# Reviewing a nanobody against a Caenorhabditis glutathione transferase

This site on a Caenorhabditis glutathione transferase poses a problem of mixed chemistry. Aromatic and aliphatic side chains lie among charged residues and loops with exposed backbone, so a binder has to cover greasy surface while still satisfying polar groups.

Target sequence: MTKYRLHYFNARGYAEASRAMFHMAGVEFEDVRYEIDDWIKEENTLKNEMPFGQMPVLEVDGEKIPQSVAIARFVANQLGFAGQTPVEKAWADAFTDLYKDFLIDMKPWAMIAFGYPGAAGDRDELKKTSLDPAKEKYFKLLSKRLEKSKSGFLLDSGISFPDLFFFETTTSLIELEKGFLGTDFPVVNAYFKRIAEHPKLKPYLETRPYSSK

Starting nanobody: EVQLQASGGGFVQPGGSLRLSCAASGYTVSLWPNGWFRQAPGKEREFVSAISSSPDGKTYYADSVKGRFTISRDNSKNTVYLQMNSLRAEDTATYYCAPIVYDLFGGSADLYDYWGQGTQVTVSS

Here is the predicted structure of the unmutated complex.
């Protein structure tokens, strides 16, 4: 049996899509969650054990794989959440890159909303100039794809790792910005509900540790 | 803008007490773990205490202050506190508070290092 150990902070963040896939597949893994005390007292030791000095890191039979998207792609391919054909796998990567573009566009607002020290600007103004335009642009693109989707997810073959990245980040946005979903993108709102009600995912969502981020 | 302001320092005799405050502005203080650090002249900055962002509010202390200092958080005032009792000469330092922020967007293990102005604590007989 392949032994999986996923290392990350005690937060949803960039590890949650991979955690979700393990649970959806019913595959055992060790979910290693570092508290801040672990990191403060052992930071140099922990960083030296991480390939790029960063988390998340996935151990696969002792081999350490860094970078959150690389980890998720690897897990998705192992567990069947990366699409079925080479072209479909390329689209999974394209939607994941689109997700990263969404993060970049909303970053000025996100830095304030997540409370990063030294972040500058007014949160309400940055919502108007950063978050709202990013939502408009990227939810419009999601709507166009979802209207044509045979599965109700980004890939016609079913749920895949880019769905989980969009879902997890949107979960955080809903918690940080009251009324974030609104009513302008009903196809996308239905899509997030569909992910949340997915029979393989829902049990995990109901039992997972609480995290504000 | 996101800021943390340390205050409450002062001059105190050995055995005395002080309460330091760290008021957060621009964000909710419980969003991140918060730490107290101190730096004496000619020394490196050192860890003093931390409180986690978890609902349990788990607390941590350097061995040198354990049993004498208590960290706490008041979410209604968006403020973290450090109650310092049984103060000693070696507690003399500038005290800094900081959120202990890891980069969720870059996946970095590095703590996001931001230091505001500290508050001076001087313990002298």

All structures and binding outcomes here come from structure prediction, with no laboratory measurement behind them. Each variant is built on and compared with the parent, the best design up to that point. Numbering is sequential along each chain and follows no antibody scheme. Edits are always in the binder, and the target's residues are marked as such.

## CDR3 and its CDR1 neighbors

With Tyr102 to His and Phe105 to Tyr installed, the nanobody is predicted to be an inferior binder. In the parent, Tyr102 rests against target Phe9, while Phe105 meets target Phe114 and hydrogen bonds through its backbone to target Tyr14. Both edits make a packing ring more polar, which may be costly, but the variant has no reliable pose to confirm this.

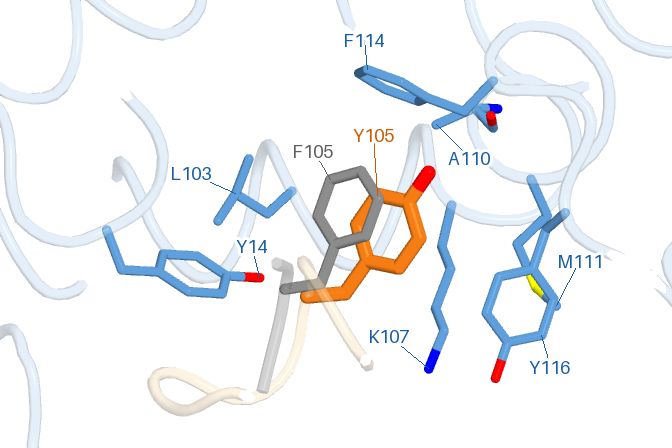
Phe105 to Tyr near target Tyr14 and Phe114, with the old side chain gray, the new one orange and target residues blue. These views use one predicted model apiece and draw its polar contacts as dashes; the text counts only contacts that most of the models share.

For Pro33 to Leu, Ser53 to Leu and Ser108 to Gln, the computed verdict is unfavorable. Pro33 sits against target Ile36, Ser53 grazes target Lys213, and Ser108 brushes target Phe9, Gln54 and Met55. All the replacements are larger, so crowding is plausible, though the complex is too uncertain to locate it.

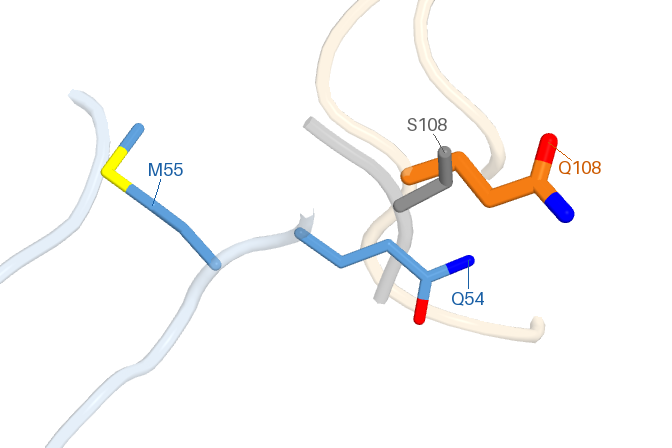
Ser108 to Gln beside target Gln54 and Met55.

Phe105 to Tyr with Ala109 to Ile produces about the same predicted binding as the parent. Ile109 reaches target Phe9 and Ile40 as well as Trp39, but loses alanine's backbone hydrogen bond to that tryptophan. Tyr105 leans on target Tyr14, giving up the hydrogen bond to it and the contact with target Phe114. Gains and losses may cancel, and the parent stays.

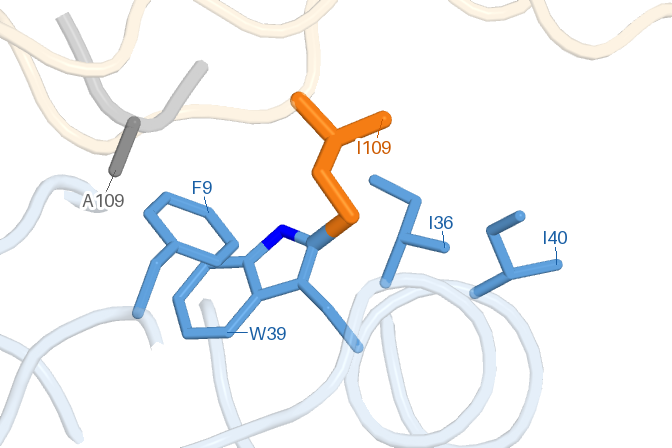
Ala109 to Ile among target Phe9, Ile36, Trp39 and Ile40, with the old binder laid onto the new pose.

The model suggests that Lys58 to Glu, Asp103 to Gln and Tyr112 to Gln together hinder recognition. Lys58 has no steady contact and Asp103 only skims target Tyr116, whereas Tyr112 covers target Pro117 and hydrogen bonds to its backbone. Losing that ring is the likeliest cost, though no trustworthy pose emerges.

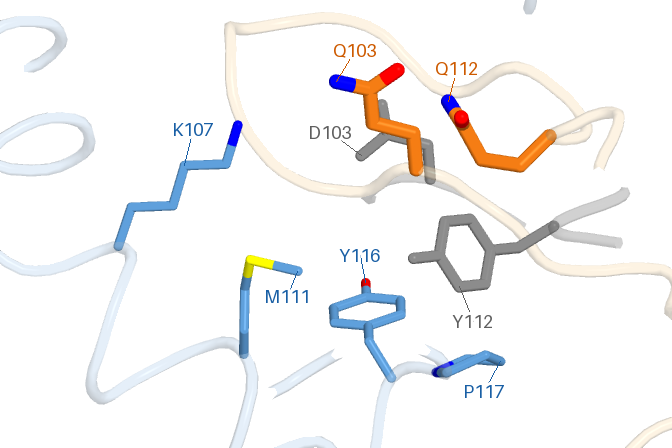
Tyr112 to Gln and Asp103 to Gln near target Tyr116 and Pro117.

Carrying Leu31 to Phe, Tyr102 to Phe and Ala109 to Glu, the binder is expected to be weaker. In the parent, Leu31 bonds through its backbone to target Lys213, and the other two meet target Phe9 and Trp39, respectively. A carboxylate may suit that aromatic patch poorly, but the model cannot place this variant with confidence.

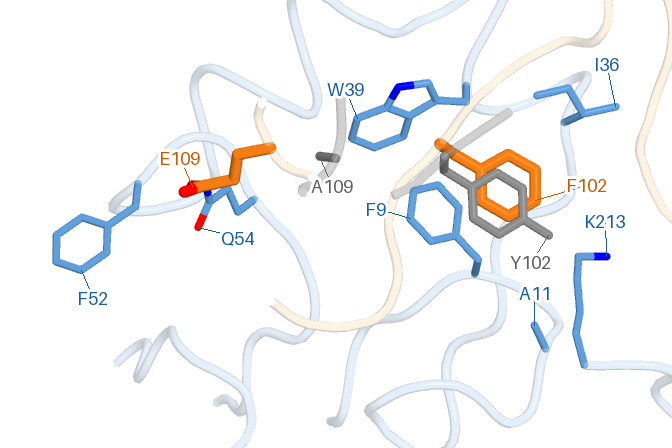
Ala109 to Glu and Tyr102 to Phe near target Phe9 and Trp39, with the variant laid onto the earlier design's pose.

Looking at Tyr27 to Lys, Leu31 to Asn and Tyr102 to Arg, the predicted verdict is unfavorable. Tyr27 only grazes target Gly115, and Leu31 bonds through backbone that asparagine retains. Arginine, however, replaces the ring against target Phe9 with a flexible cation. That is a reasonable suspect, although the new contacts are unresolved.

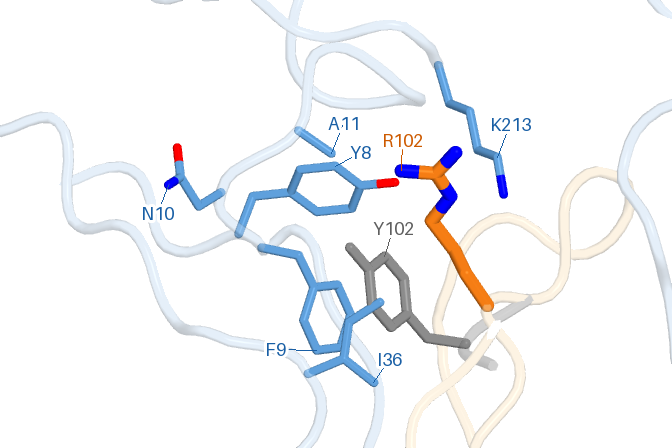
Tyr102 to Arg near target Phe9, Ala11 and Lys213.

Val101 to Arg with Leu111 to Met gives looser computed binding than the parent. Val101 fits against target Tyr116 and Pro117, while Leu111 has no steady partner at this stage. A long, charged side chain may be a poor substitute for compact valine, and the variant finds no convincing pose.

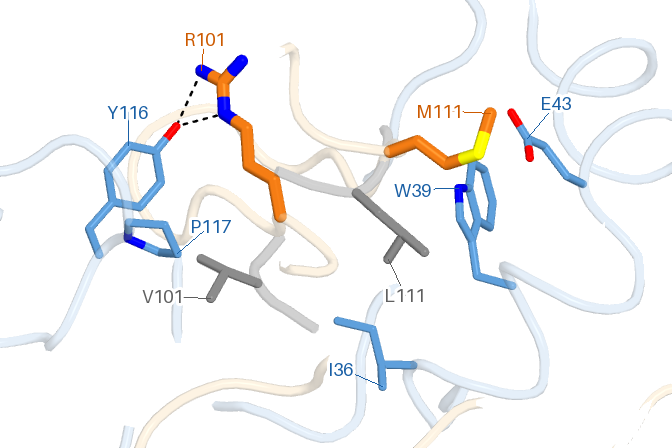
Val101 to Arg and Leu111 to Met, with target Trp39, Tyr116 and Pro117.

The model indicates that Ala50 to Gly, Phe105 to Ser and Ala109 to Ser impair recognition. Ala50 makes no lasting contact, but the serines remove nonpolar surface that meets target Phe114 and Trp39. Lost packing is a likely explanation, with no dependable structure to check it against.

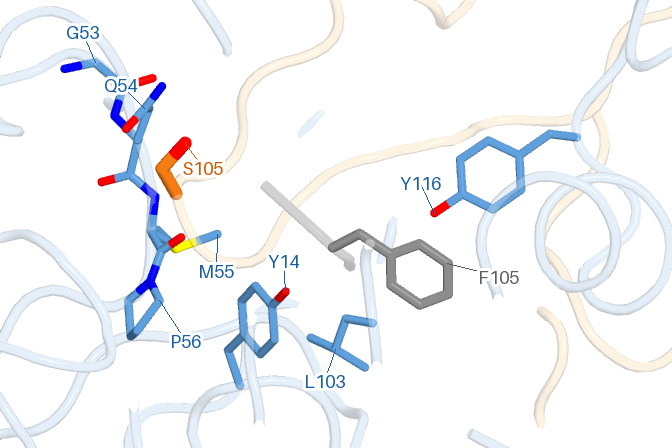
Phe105 to Ser near target Tyr14 and Tyr116, with the variant laid onto the earlier design's pose.

With Ser52 to Phe, Tyr102 to Glu and Tyr112 to Leu in place, a poorer binder is predicted. Ser52 has no steady partner, while the tyrosines supply the rings against target Phe9 and Pro117. Leucine also cannot make a side-chain hydrogen bond to the latter's backbone. These losses may explain why the pose is uncertain.

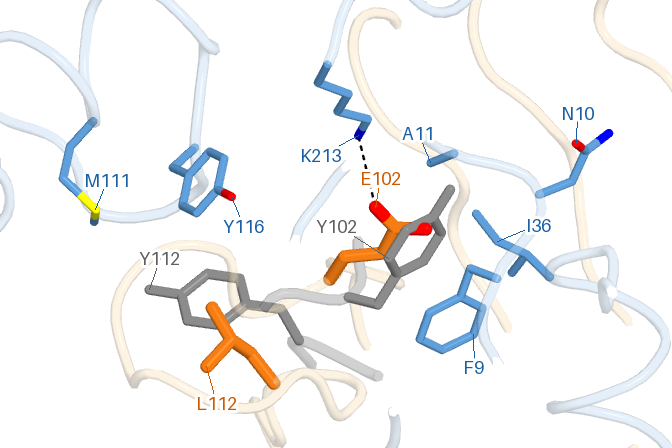
Tyr102 to Glu and Tyr112 to Leu near target Phe9 and Tyr116.

For Pro33 to Thr and Ala109 to Ser, the modelled verdict is unfavorable. The edits bring hydroxyls to positions facing target Ile36 and Trp39. Both are modest changes, and with no reliable pose the contacts do not explain the result.

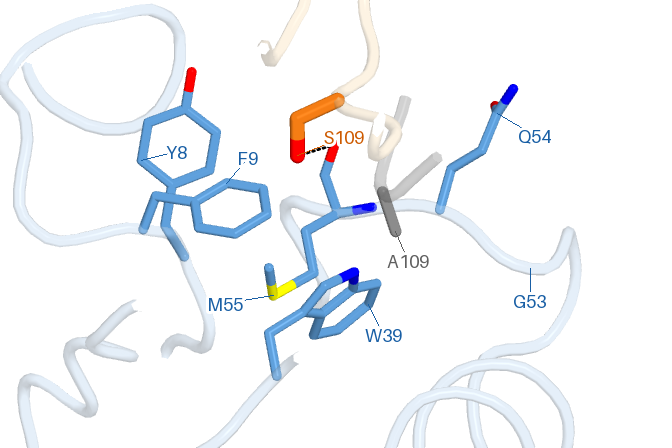
Ala109 to Ser near target Phe9, Trp39 and Met55.

Pro33 to Ser with Asp113 to Phe produces tighter predicted binding, and this variant becomes the parent. Ser33 keeps the contact with target Ile36, and Phe113, like the aspartate, has no steady partner.

The differences appear elsewhere. Phe105 gains packing against target Lys107 and Met111, and the Leu104 backbone bonds to target Tyr14. Ile100 leaves target Ile40, Val101 leaves target Tyr116, and Gly107 loses its backbone bond to target Met55. CDR3 seems to have resettled, but neither edit can be credited alone.

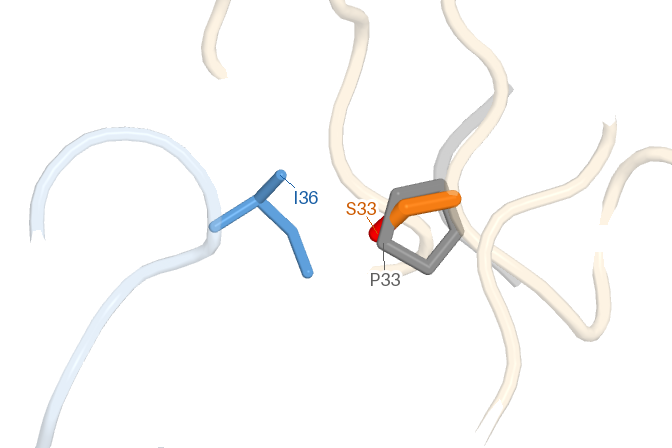
Pro33 to Ser beside target Ile36.

## The rim around target Lys47, Gln54 and Pro117

The model suggests that Ser52 to Leu, Tyr102 to Ser and Ser108 to Leu severely hinder recognition. In this parent, Ser52 grazes target Glu35, Ser108 hydrogen bonds to target Gln54, and Tyr102 lies against target Phe9 and Lys213. The edits put grease beside polar partners and strip out a packing ring, which may be why no credible pose remains.

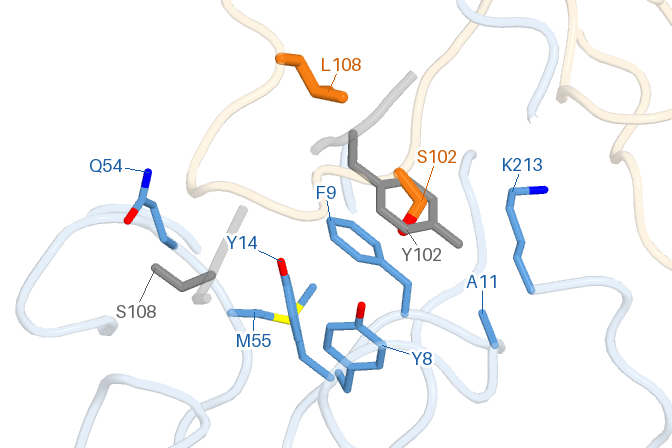
Ser108 to Leu and Tyr102 to Ser near target Phe9 and Gln54, with the variant laid onto the earlier design's pose.

With Tyr27 to Arg, Lys58 to Arg and Asp110 to Trp installed, the nanobody is predicted to be a far superior binder, and it becomes the parent. Asp110 has a salt bridge to target Lys47 and a hydrogen bond to target Trp39. Tryptophan trades these for broad packing across target Trp39, Glu43, Leu46, Lys47, Gln54 and Met55. Covering that surface may be worth more than an ion pair, although the edit is not isolated.

Arg27 gives up tyrosine's contact with target Pro117, and the arginines only brush target Leu176 and Glu35, respectively. Thr28 takes over from Trp32 in bonding to the backbone of target Gly115. Gly107 loses a bond to target Tyr14, and a possible repulsion between Lys66 and target Lys41 disappears.

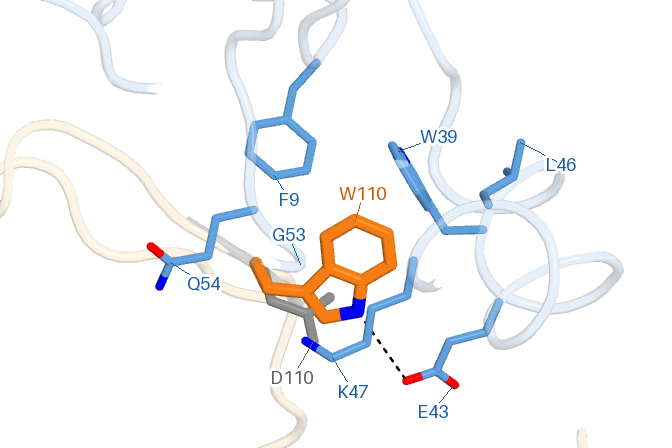
Asp110 to Trp among target Trp39, Glu43, Leu46, Lys47 and Gln54.

Looking at Thr28 to His and Phe105 to Tyr, the computed verdict is strongly unfavorable. His28 keeps neither threonine's bond to target Gly115 nor its packing against target Pro117. Tyr105 retains the backbone bond to target Tyr14 and the contact with target Ala110, but shifts from target Lys107, Met111 and Tyr116 toward Leu103, Met106 and Phe114.

Ser108 also loses its bond to target Gln54, while Arg27 and Tyr102 pick up target Gly115 and Ala11, respectively. Since Tyr105 appears in an earlier neutral variant, suspicion leans toward His28, though the parents differ.

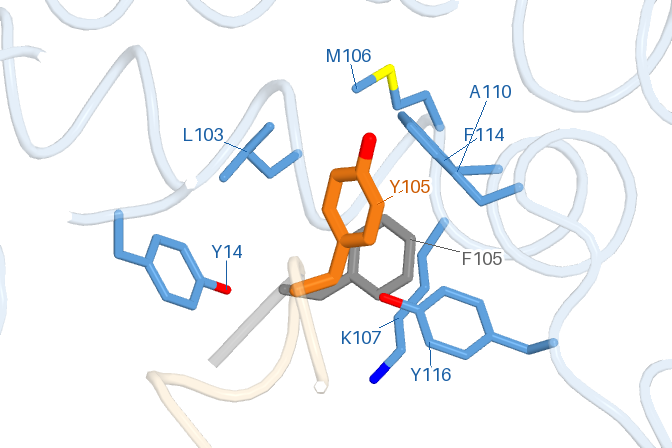
Phe105 to Tyr among target Tyr14, Leu103, Met106, Lys107 and Phe114.

Pro55 to Ile, Tyr102 to Gln and Phe105 to Tyr produce much looser predicted binding. They alter Pro55's contact with target Tyr210, the ring against target Phe9, and the ring nestled by target Ala110 and Met111. The pose is unreliable, so blame cannot be divided, but again a replacement of Tyr102 accompanies a decline.

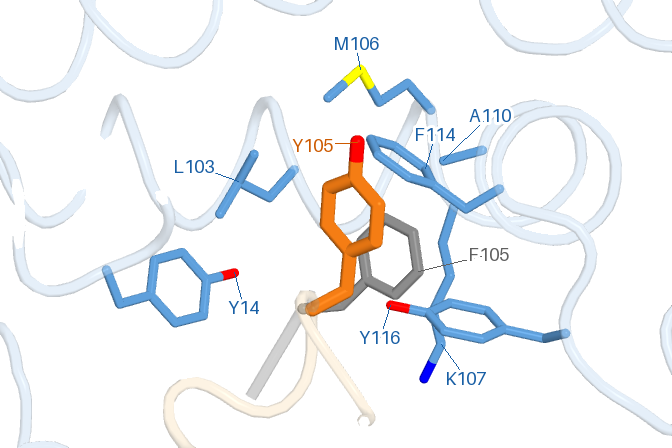
Phe105 to Tyr near target Tyr14, Ala110 and Tyr116.

## The face around target Ile36 and Trp39

The model suggests that Ile100 to Ala with Trp110 to Met enhances recognition, and both are carried forward. Ala100 still touches target Ile36, while Met110 keeps only target Lys47 among tryptophan's partners. Phe113 now reaches target Ile36, Ser52 hydrogen bonds to target Glu35, and Ser108 swaps its bond to target Gln54 for one to the backbone of target Ser68. Smaller side chains may let the loops seat better, so tryptophan's broad coverage appears dispensable.

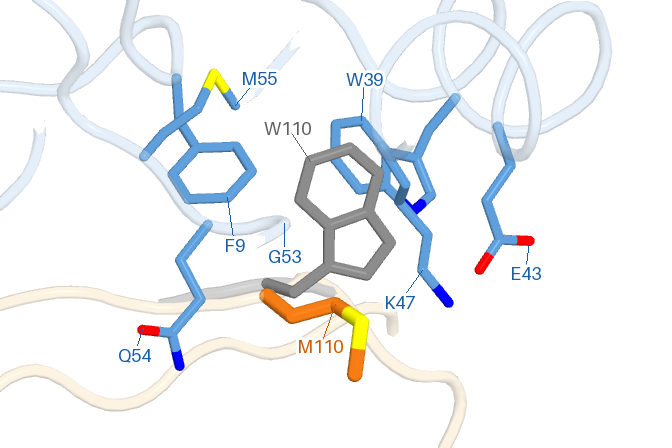
Trp110 to Met near target Trp39, Lys47 and Gln54.

With Thr28 to Asn and Leu111 to Ile, the binder is expected to be far weaker. Thr28 bonds to target Gly115 and touches target Pro117, and Leu111 now packs against target Phe9 and Trp39. Both edits keep the general chemistry but change the branching, which suggests that shape matters, though the variant cannot be placed reliably.

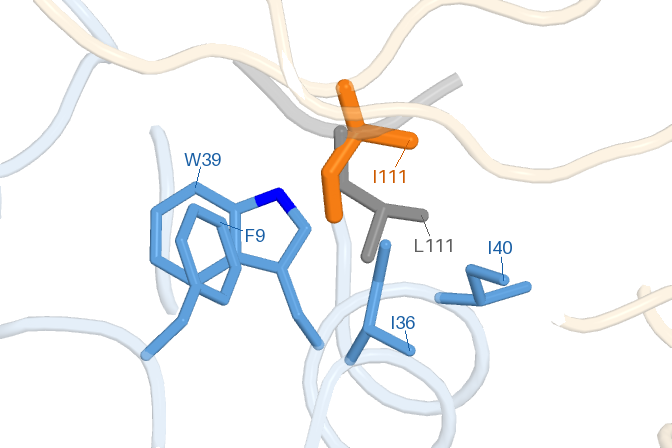
Leu111 to Ile among target Phe9, Ile36, Trp39 and Ile40.

For Met110 to Phe, Leu111 to Ile and Tyr114 to Arg, the predicted verdict is strongly unfavorable. The original residues meet target Lys47, target Phe9 and Trp39, and target Pro117 and Gly118, respectively. No dependable pose results. Since tryptophan is accommodated at position 110 in an earlier parent, the repeated Ile111 or the lost Tyr114 ring seems more suspect than bulk there.

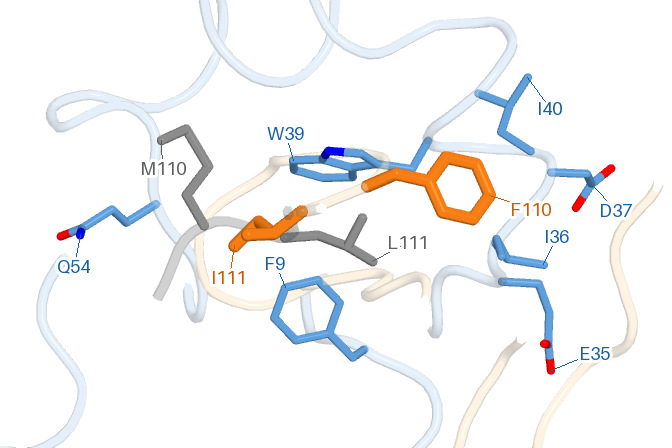
Met110 to Phe and Leu111 to Ile near target Phe9 and Trp39, with the variant laid onto the earlier design's pose.

## What this target wants from a binder

The best design carries Tyr27 to Arg, Pro33 to Ser, Lys58 to Arg, Ile100 to Ala, Asp110 to Met and Asp113 to Phe. Its interface is modelled with confidence, and it is predicted to bind far better than the start.

Best design: EVQLQASGGGFVQPGGSLRLSCAASGRTVSLWSNGWFRQAPGKEREFVSAISSSPDGRTYYADSVKGRFTISRDNSKNTVYLQMNSLRAEDTATYYCAPAVYDLFGGSAMLYFYWGQGTQVTVSS

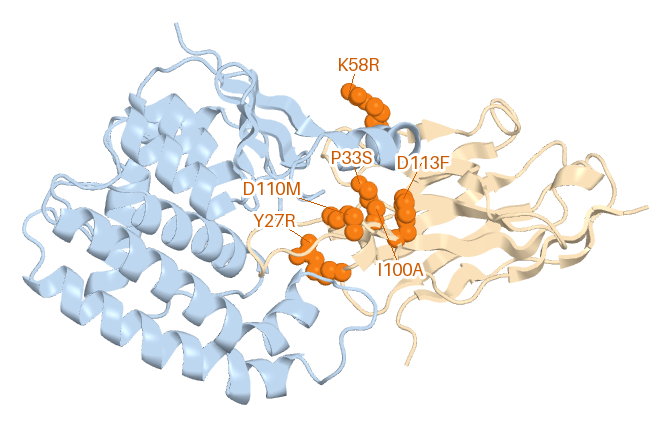
The whole final complex, with the target pale blue, the binder pale orange and side chains that differ from the start as orange spheres.

The predictions favor an interface carried mainly by nonpolar CDR3 side chains. Tyr102 and Leu111 cover target Phe9, with Leu111 also on target Trp39. Leu104 and Phe105 meet target Phe114 and bond through their backbones to target Tyr14. Pro99, Val101 and Tyr114 gather around target Pro117. Small residues at 33 and 100 suit target Ile36, alongside Phe113, and position 110 does well with an uncharged side chain against target Lys47.

Compact polar residues supply hydrogen bonds: Thr28 to target Gly115, Ser52 to target Glu35, and Ser108 to target Gln67 and Ser68. In CDR1, Trp32 adds a ring against target Tyr116 and Lys213.

The predictions discourage replacing Tyr102, reshaping Thr28 or Leu111, enlarging Ser52 or Ser108, and placing charge against the nonpolar patches. Every variant combines edits, so these preferences are inferences about individual positions, and real binding remains untested.